Q: What is the target?

A: It is KpsD, a polysialic acid transport protein involved in exporting bacterial capsule. Every structure and binding effect discussed here is a prediction, and none of the binders has been made or tested.

Q: The target sequence is: MFRSLIPVLCALAVWPSLSSAVENDPTYRLSPGDNLSVSVWGEDKLKQDVRVLPDGSITFPLAGQVNVAGLDATAVAKQIAAKLEAFIPDPQVSVVVTGTEGNLVYVQGKVLKPGTVHMSGQTSVLQVISMAGGLDKFADKDDIKVVRSNGAKQEILRVDYSELMSGKDMTTNFLLKAGDTLVVP

The starting design, a 68-residue minibinder, is: SMELMMRGLRRFHRRLARDAGDLADMEAIRDEFAREYAAKGPTEAEYRSFAAQLEILIDQHMRRLAAQ

The predicted pose of the binder on its target:
């Protein structure tokens, strides 16, 4: 007679939650106008500083054109390595974001400092309003919106400023993306 | 065009591997491919970019031969 055992409640915690990291993506995603430093181990002549073109691509020697907008540095390095394979066995590519100059939002309307706001990291609607000097006293707090372009389509995202300031409902304090326009009527 | 340039670079790379046993061979093949690309009417910037990449491939091939 043996006894067996306790059913191990090994619900593998393995499931968990890969999806939750996506909502708070800590990895910087490239935008047109950003600057990169790209190097290849053992290939000193391939080291190059490049700027992301308006179409979201870079050009790199031997790799040609590489679409990088919306990718992080690791994904860009993998794509460059894949293109270099035609010329270099097992290429070791390093990509460093050296400038986030393309990570801009536009603020127009009744704020104290209308114009462009550079986002040096993840930036919420409230943070952009604050960086624009706050709302003008005549601003329509109930009609604030973010205009977002997705290719040829535009999306209008409502901002409930009263709920954000009260702290009751923070769901409209979303993260901005490069190219967004905050409109304060 | 970028596709034209990349096809030329891949052809040059294969031609070096097949036919280039020393630097003189590499330089002769480089001059052949540079003339071929020039005849296709690239801009000055495109031509300089192509020529610079041929030199990168020559340097790489010289290192491959030296390691044999």
């Amino acid at each position: 007679m043996f006894r067996s055992l306790i059913p191990v409640l090994c619900a593998l915690a393995v499931w968990p939650s890969l999806s939750s990291a996506v909502e708070n993506d800590p990895t910087y995603r490239l935008s047109p106008g950003d600057n990169l430093s790209v190097s290849v181990w053992g290939e000193d002549k391939l080291k190059q500083d490049v700027r992301v073109l308006p179409d979201g691509s870079i050009t790199f020697p031997l790799a040609g054109q590489v679409n990088v907008a919306g990718l992080d540095a690791t994904a860009v390095a993998k794509q460059i390595a894949a293109k270099l394979e035609a010329f270099i066995p097992d290429p070791q590519v390093s990509v460093v974001v050296t400038g986030t100059e393309g990570n801009l939002v536009y603020v127009q309307g009744k704020v104290l400092k209308p114009g462009t706001v550079h986002m040096s990291g993840q930036t919420s609607v409230l943070q952009v309003i604050s960086m624009a000097g706050g709302l003008d006293k005549f601003a329509d707090k109930d009609d604030i919106k973010v205009v977002r372009s997705n290719g040829a389509k535009q999306e209008i995202l409502r901002v409930d400023y009263s709920e954000l300031m009260s702290g009751k409902d923070m769901t409209t304090n979303f993260l901005l993306k490069a190219g967004d326009t905050l409109v304060v009527p | 065009s970028m596709e034209l340039m990349m096809r030329g670079l891949r052809r040059f790379h294969r031609r070096l591997a097949r036919d280039a046993g020393d630097l003189a061979d590499m330089e002769a093949i480089r001059d052949e491919f540079a003339r071929e690309y020039a005849a296709k009417g690239p801009t000055e910037a495109e031509y300089r970019s192509f020529a610079a990449q041929l030199e990168i491939l020559i340097d790489q091939h010289m290192r491959r031969l030296a390691a044999q």

Where does it sit on the target?

A: The modelled site includes helical residues Asp44 to Leu46, Ala86 and Phe87, strand residues Thr59, Ala63 and Gly64, and loop residues Glu43, Pro61, Leu62 and Ile88. The binder meets it with its first and third helices. Each substitution is made on the best design so far, the incumbent, and judged against it.

Q: Classify the predicted effect of Ala34Leu as affinity-enhancing, affinity-reducing or neutral.

A: Strongly affinity-reducing, by prediction. Ala34, in the binder's second helix, has no stable contact with the target, yet with leucine the complex cannot be placed reliably. The contacts do not explain this, though a bulkier side chain might disturb the binder's own fold.

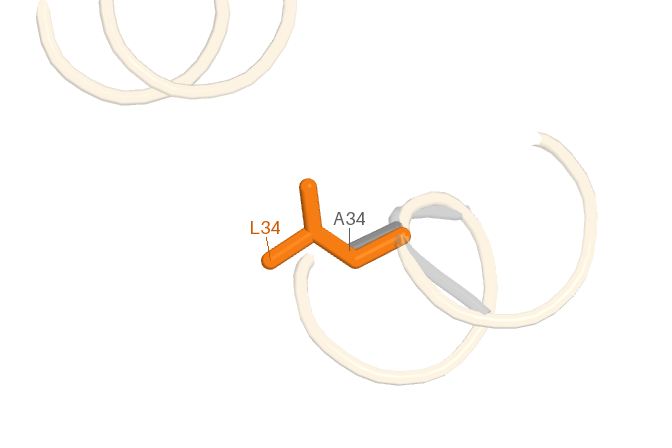
Ala34Leu overlaid on the incumbent's pose, with the old side chain gray and the new one orange; target residues, blue elsewhere, are too distant to appear. Here and below, any dashes link polar atoms that lie close in one sampled model; the description keeps to bonds found in a majority of the models.

Q: Is Leu57Trp expected to enhance or reduce affinity?

A: It is expected to reduce it sharply. Leu57, in the third helix, rests against the target's Leu62 and Phe87, while the tryptophan design has no dependable binding pose. The large indole ring probably does not fit between these hydrophobic neighbours.

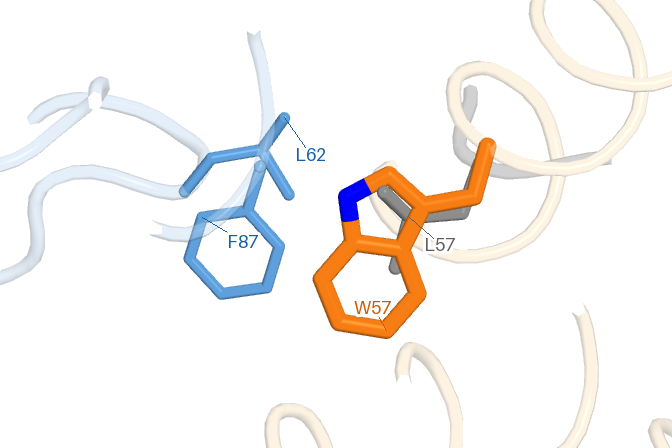
Leu57Trp overlaid on the incumbent's pose, with target Leu62 and Phe87.

Q: Does Arg10Tyr reduce predicted binding?

A: Yes, severely. Arg10, in the first helix, lies against the target's Phe87, and with tyrosine the docking becomes uncertain. Arginine's long, flexible side chain may follow that aromatic surface in a way a rigid ring cannot.

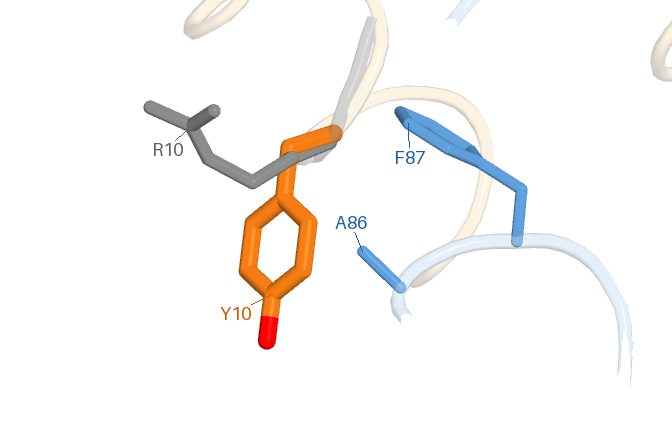
Arg10Tyr overlaid on the incumbent's pose, with target Ala86 and Phe87.

Q: How is Ile56Val classified in the predictions?

A: As strongly affinity-reducing. Both residues touch the target's Leu46 from the third helix. Elsewhere, the binder's Gln60 gains contact with Ile88, but its Met2 and Met6 both lose Gly64. The shorter side chain may let the binder shift, loosening the first helix.

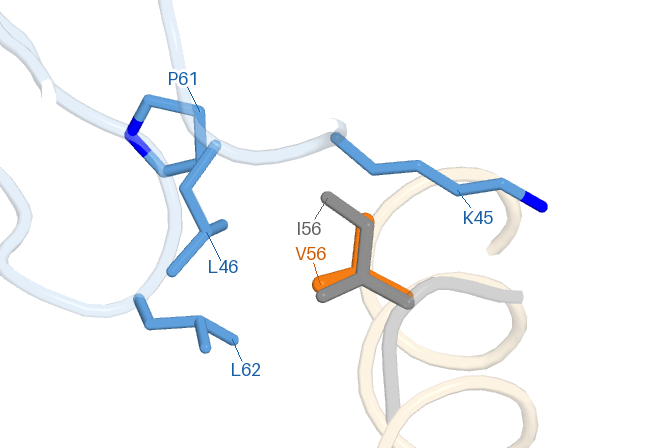
Ile56Val, with target Lys45, Leu46, Pro61 and Leu62.

Q: Which way is Leu57Val expected to move affinity?

A: Far downward, in the model. Leucine's contacts with the target's Leu62 and Phe87 give way to an unresolved pose. Valine is shorter, branches near the backbone and suits helices less well. With both a larger and a smaller replacement faring badly, the position seems to need leucine's size and shape.

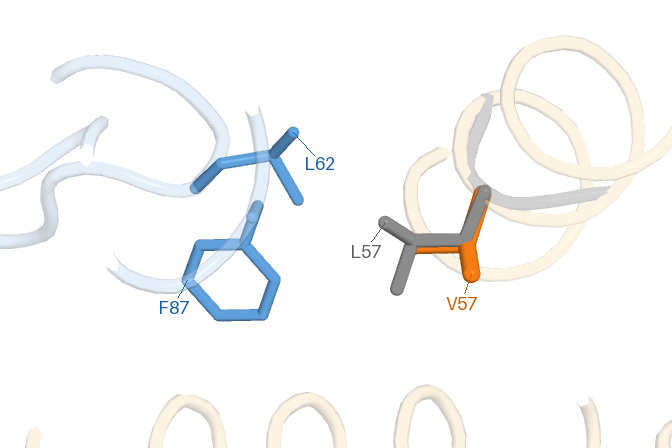
Leu57Val overlaid on the incumbent's pose, with target Leu62 and Phe87.

Q: Does Arg64Ile weaken modelled binding?

A: Yes, greatly. Arg64, late in the third helix, only grazes the target's Phe87, but the isoleucine design has no convincing pose. So light a contact hardly explains the loss. Positive charge may help near the target's acidic Glu43.

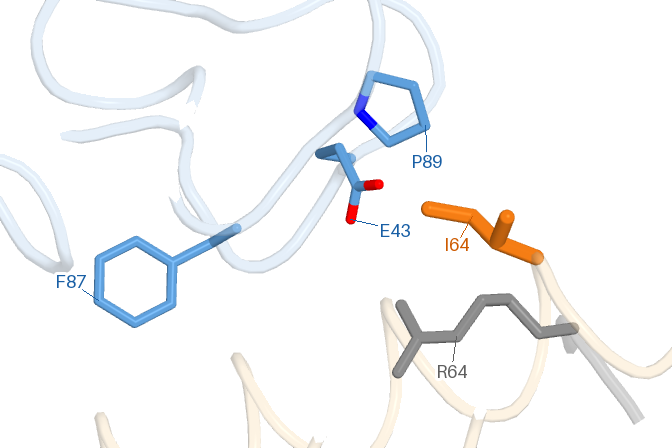
Arg64Ile overlaid on the incumbent's pose, with target Glu43, Phe87 and Pro89.

Q: Is Glu27Lys predicted to be affinity-enhancing, affinity-reducing or neutral?

A: Affinity-enhancing, by prediction, and this design becomes the incumbent. Neither residue at this second-helix position keeps a contact with the target, so the interface gives no explanation. The charge reversal might improve electrostatics within the binder or over a longer range.

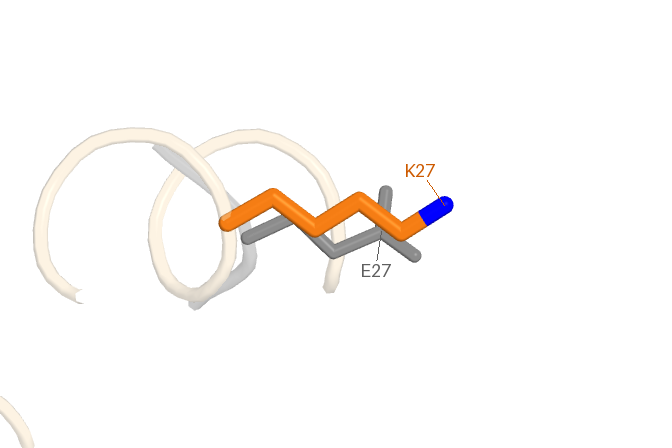
Glu27Lys, with no target residue near enough to show.

Q: Is Gln60Met expected to enhance or reduce affinity?

A: It is expected to enhance it, and it joins Lys27 in the incumbent. Gln60, in the third helix, forms a hydrogen bond to the backbone of the target's Phe87. Methionine instead lies against Ile88, while the binder's Arg64 now bonds to the Phe87 backbone. The gain plausibly comes from adding hydrophobic contact while that backbone still has a polar partner.

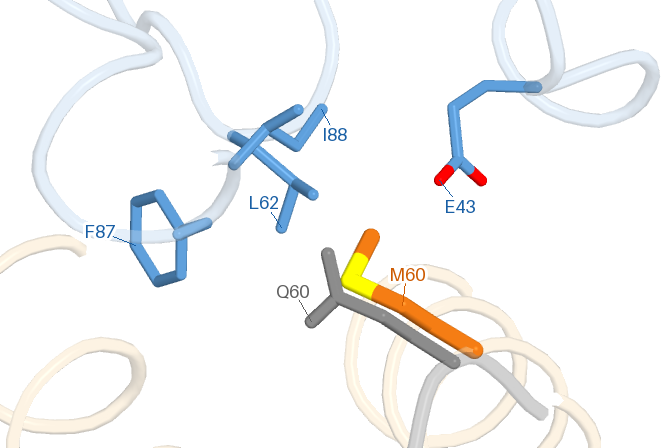
Gln60Met, with target Glu43, Leu62, Phe87 and Ile88.

Q: Does Met26Ser reduce predicted binding?

A: No, predicted binding holds, and the incumbent stays. Neither methionine nor serine engages the target from this spot in the second helix, which appears to tolerate a small polar side chain.

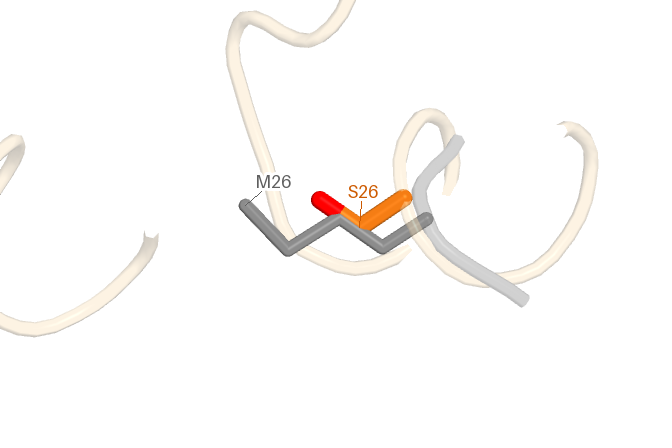
Met26Ser, with no target residue in range.

Q: How would you classify the computed effect of Asp25Glu?

A: Neutral, so Asp25 is retained. This second-helix position makes no lasting contact with the target in either form, and the substitution keeps the charge while adding only a methylene group.

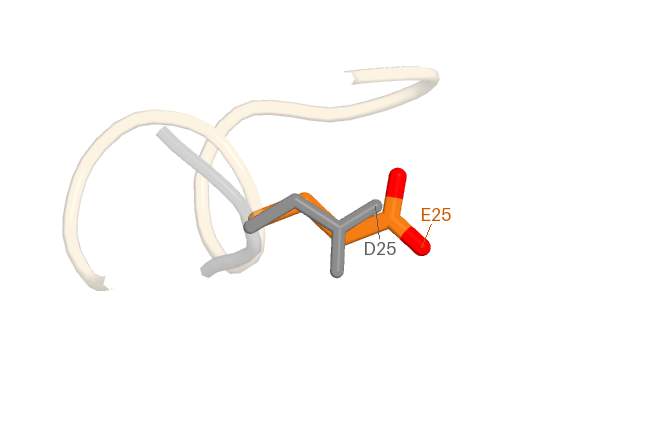
Asp25Glu, with no target residue close by.

Q: Is Leu9Val expected to raise or lower affinity?

A: It is expected to do neither, and Leu9 stays. Valine still reaches the target's Phe87 from the first helix. The binder's Met6 loses Ala63 and Phe87, while its His13 gains a hydrogen bond to the Ala86 backbone. These shifts may roughly cancel.

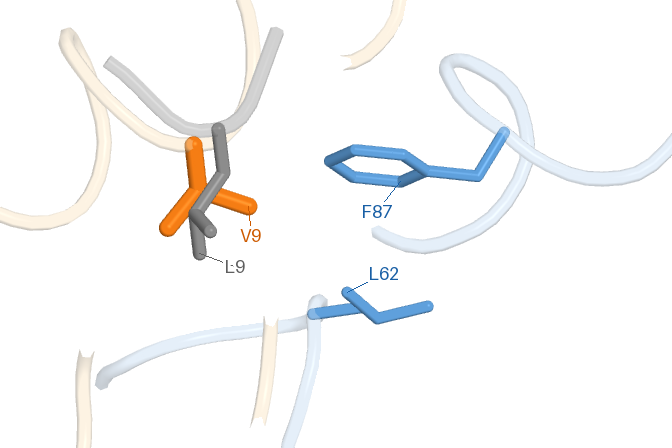
Leu9Val, with target Leu62 and Phe87.

Q: Does Met60Ile reduce modelled binding?

A: No, it is about level in the model, and Met60 is kept. Isoleucine preserves the contact with the target's Ile88 and adds Glu43, while the binder's Asp59 gains a salt bridge to Lys45. The additions bring no clear benefit, suggesting that either hydrophobic side chain serves beside Ile88.

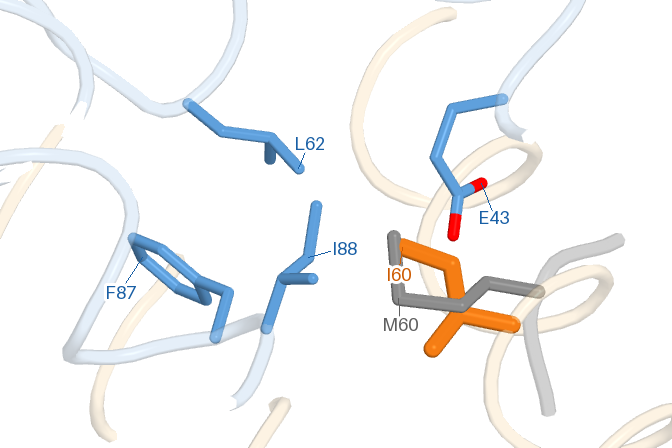
Met60Ile, with target Glu43, Leu62, Phe87 and Ile88.

Q: Which class does the prediction give Asp59Glu?

A: Neutral, leaving the incumbent unchanged. Asp59, in the third helix, touches the target's Lys45 but sits near the similarly charged Asp44. Glutamate keeps Lys45 without that close approach, and the binder's Ile56 also reaches Lys45. Any repulsion relieved seems minor.

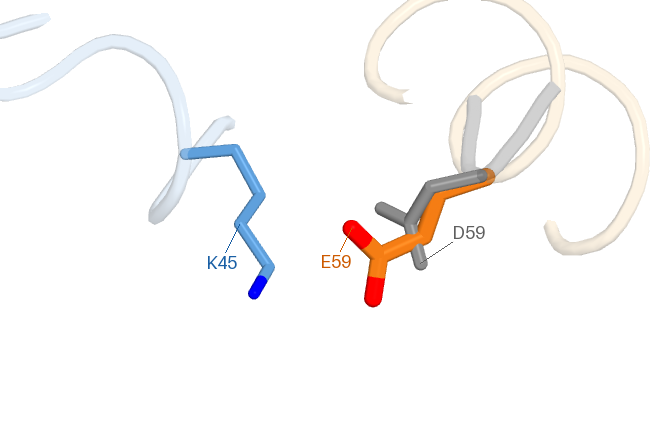
Asp59Glu, with target Lys45.

Q: Is Met6Gln expected to enhance or reduce affinity?

A: Neither is expected, and Met6 remains. From the first helix, methionine spans the target's Leu62, Ala63, Gly64 and Phe87. Glutamine exchanges that packing for a hydrogen bond to the Leu62 backbone, which may compensate for it.

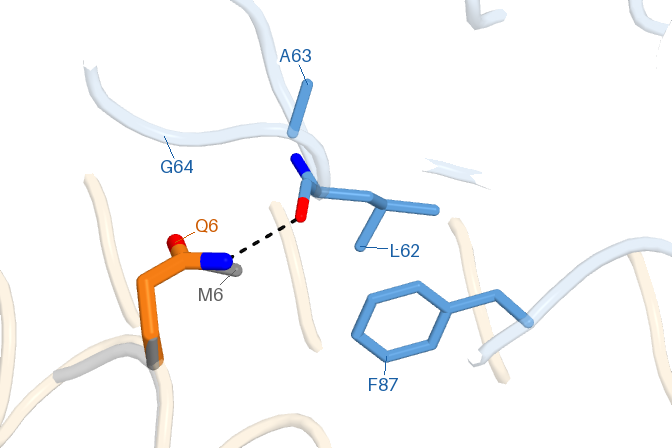
Met6Gln, with target Leu62, Ala63, Gly64 and Phe87.

Q: Does Asp59Asn reduce predicted binding?

A: No, predicted binding holds, and Asp59 is kept. Asparagine removes the like-charge pairing with the target's Asp44 but only brushes Lys45, which the binder's Ile56 now contacts. Since aspartate, glutamate and asparagine fare alike, charge here seems to matter little.

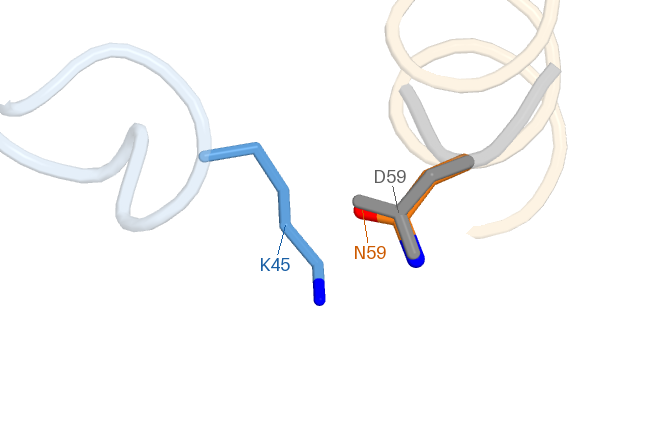
Asp59Asn, with target Lys45.

Q: Which design is best overall?

A: The one carrying Glu27Lys and Gln60Met. Its predicted binding is far better than the starting design's, and its interface is modelled with confidence.

Its sequence is: SMELMMRGLRRFHRRLARDAGDLADMKAIRDEFAREYAAKGPTEAEYRSFAAQLEILIDMHMRRLAAQ

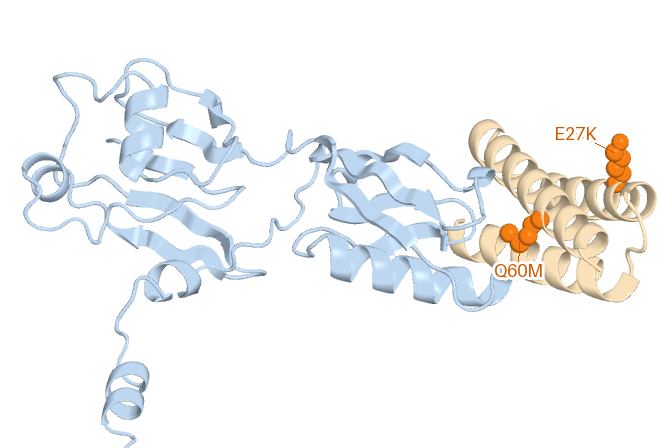
The final complex, with the target pale blue, the binder pale orange, and the Glu27Lys and Gln60Met side chains as orange spheres.

Q: What does this target want from a binder?

A: The predictions favor covering the hydrophobic patch around the target's Phe87, Leu62, Leu46 and Ile88. On the binder, that means leucine at 57, isoleucine at 56, arginine at 10, and methionine or isoleucine at 60, with Arg64 bonding to the Phe87 backbone. Gln53's hydrogen bond to the Leu62 backbone and Arg63's salt bridge to Glu43 appear in both the starting and final models, though neither position is varied.

Binder positions 6, 9 and 59 accept the alternatives tried, as do 25 and 26. Away from the interface, the predictions prefer lysine to glutamate at 27. They argue against resizing Leu57, shortening Ile56, putting tyrosine at 10 or isoleucine at 64, and enlarging Ala34 to leucine.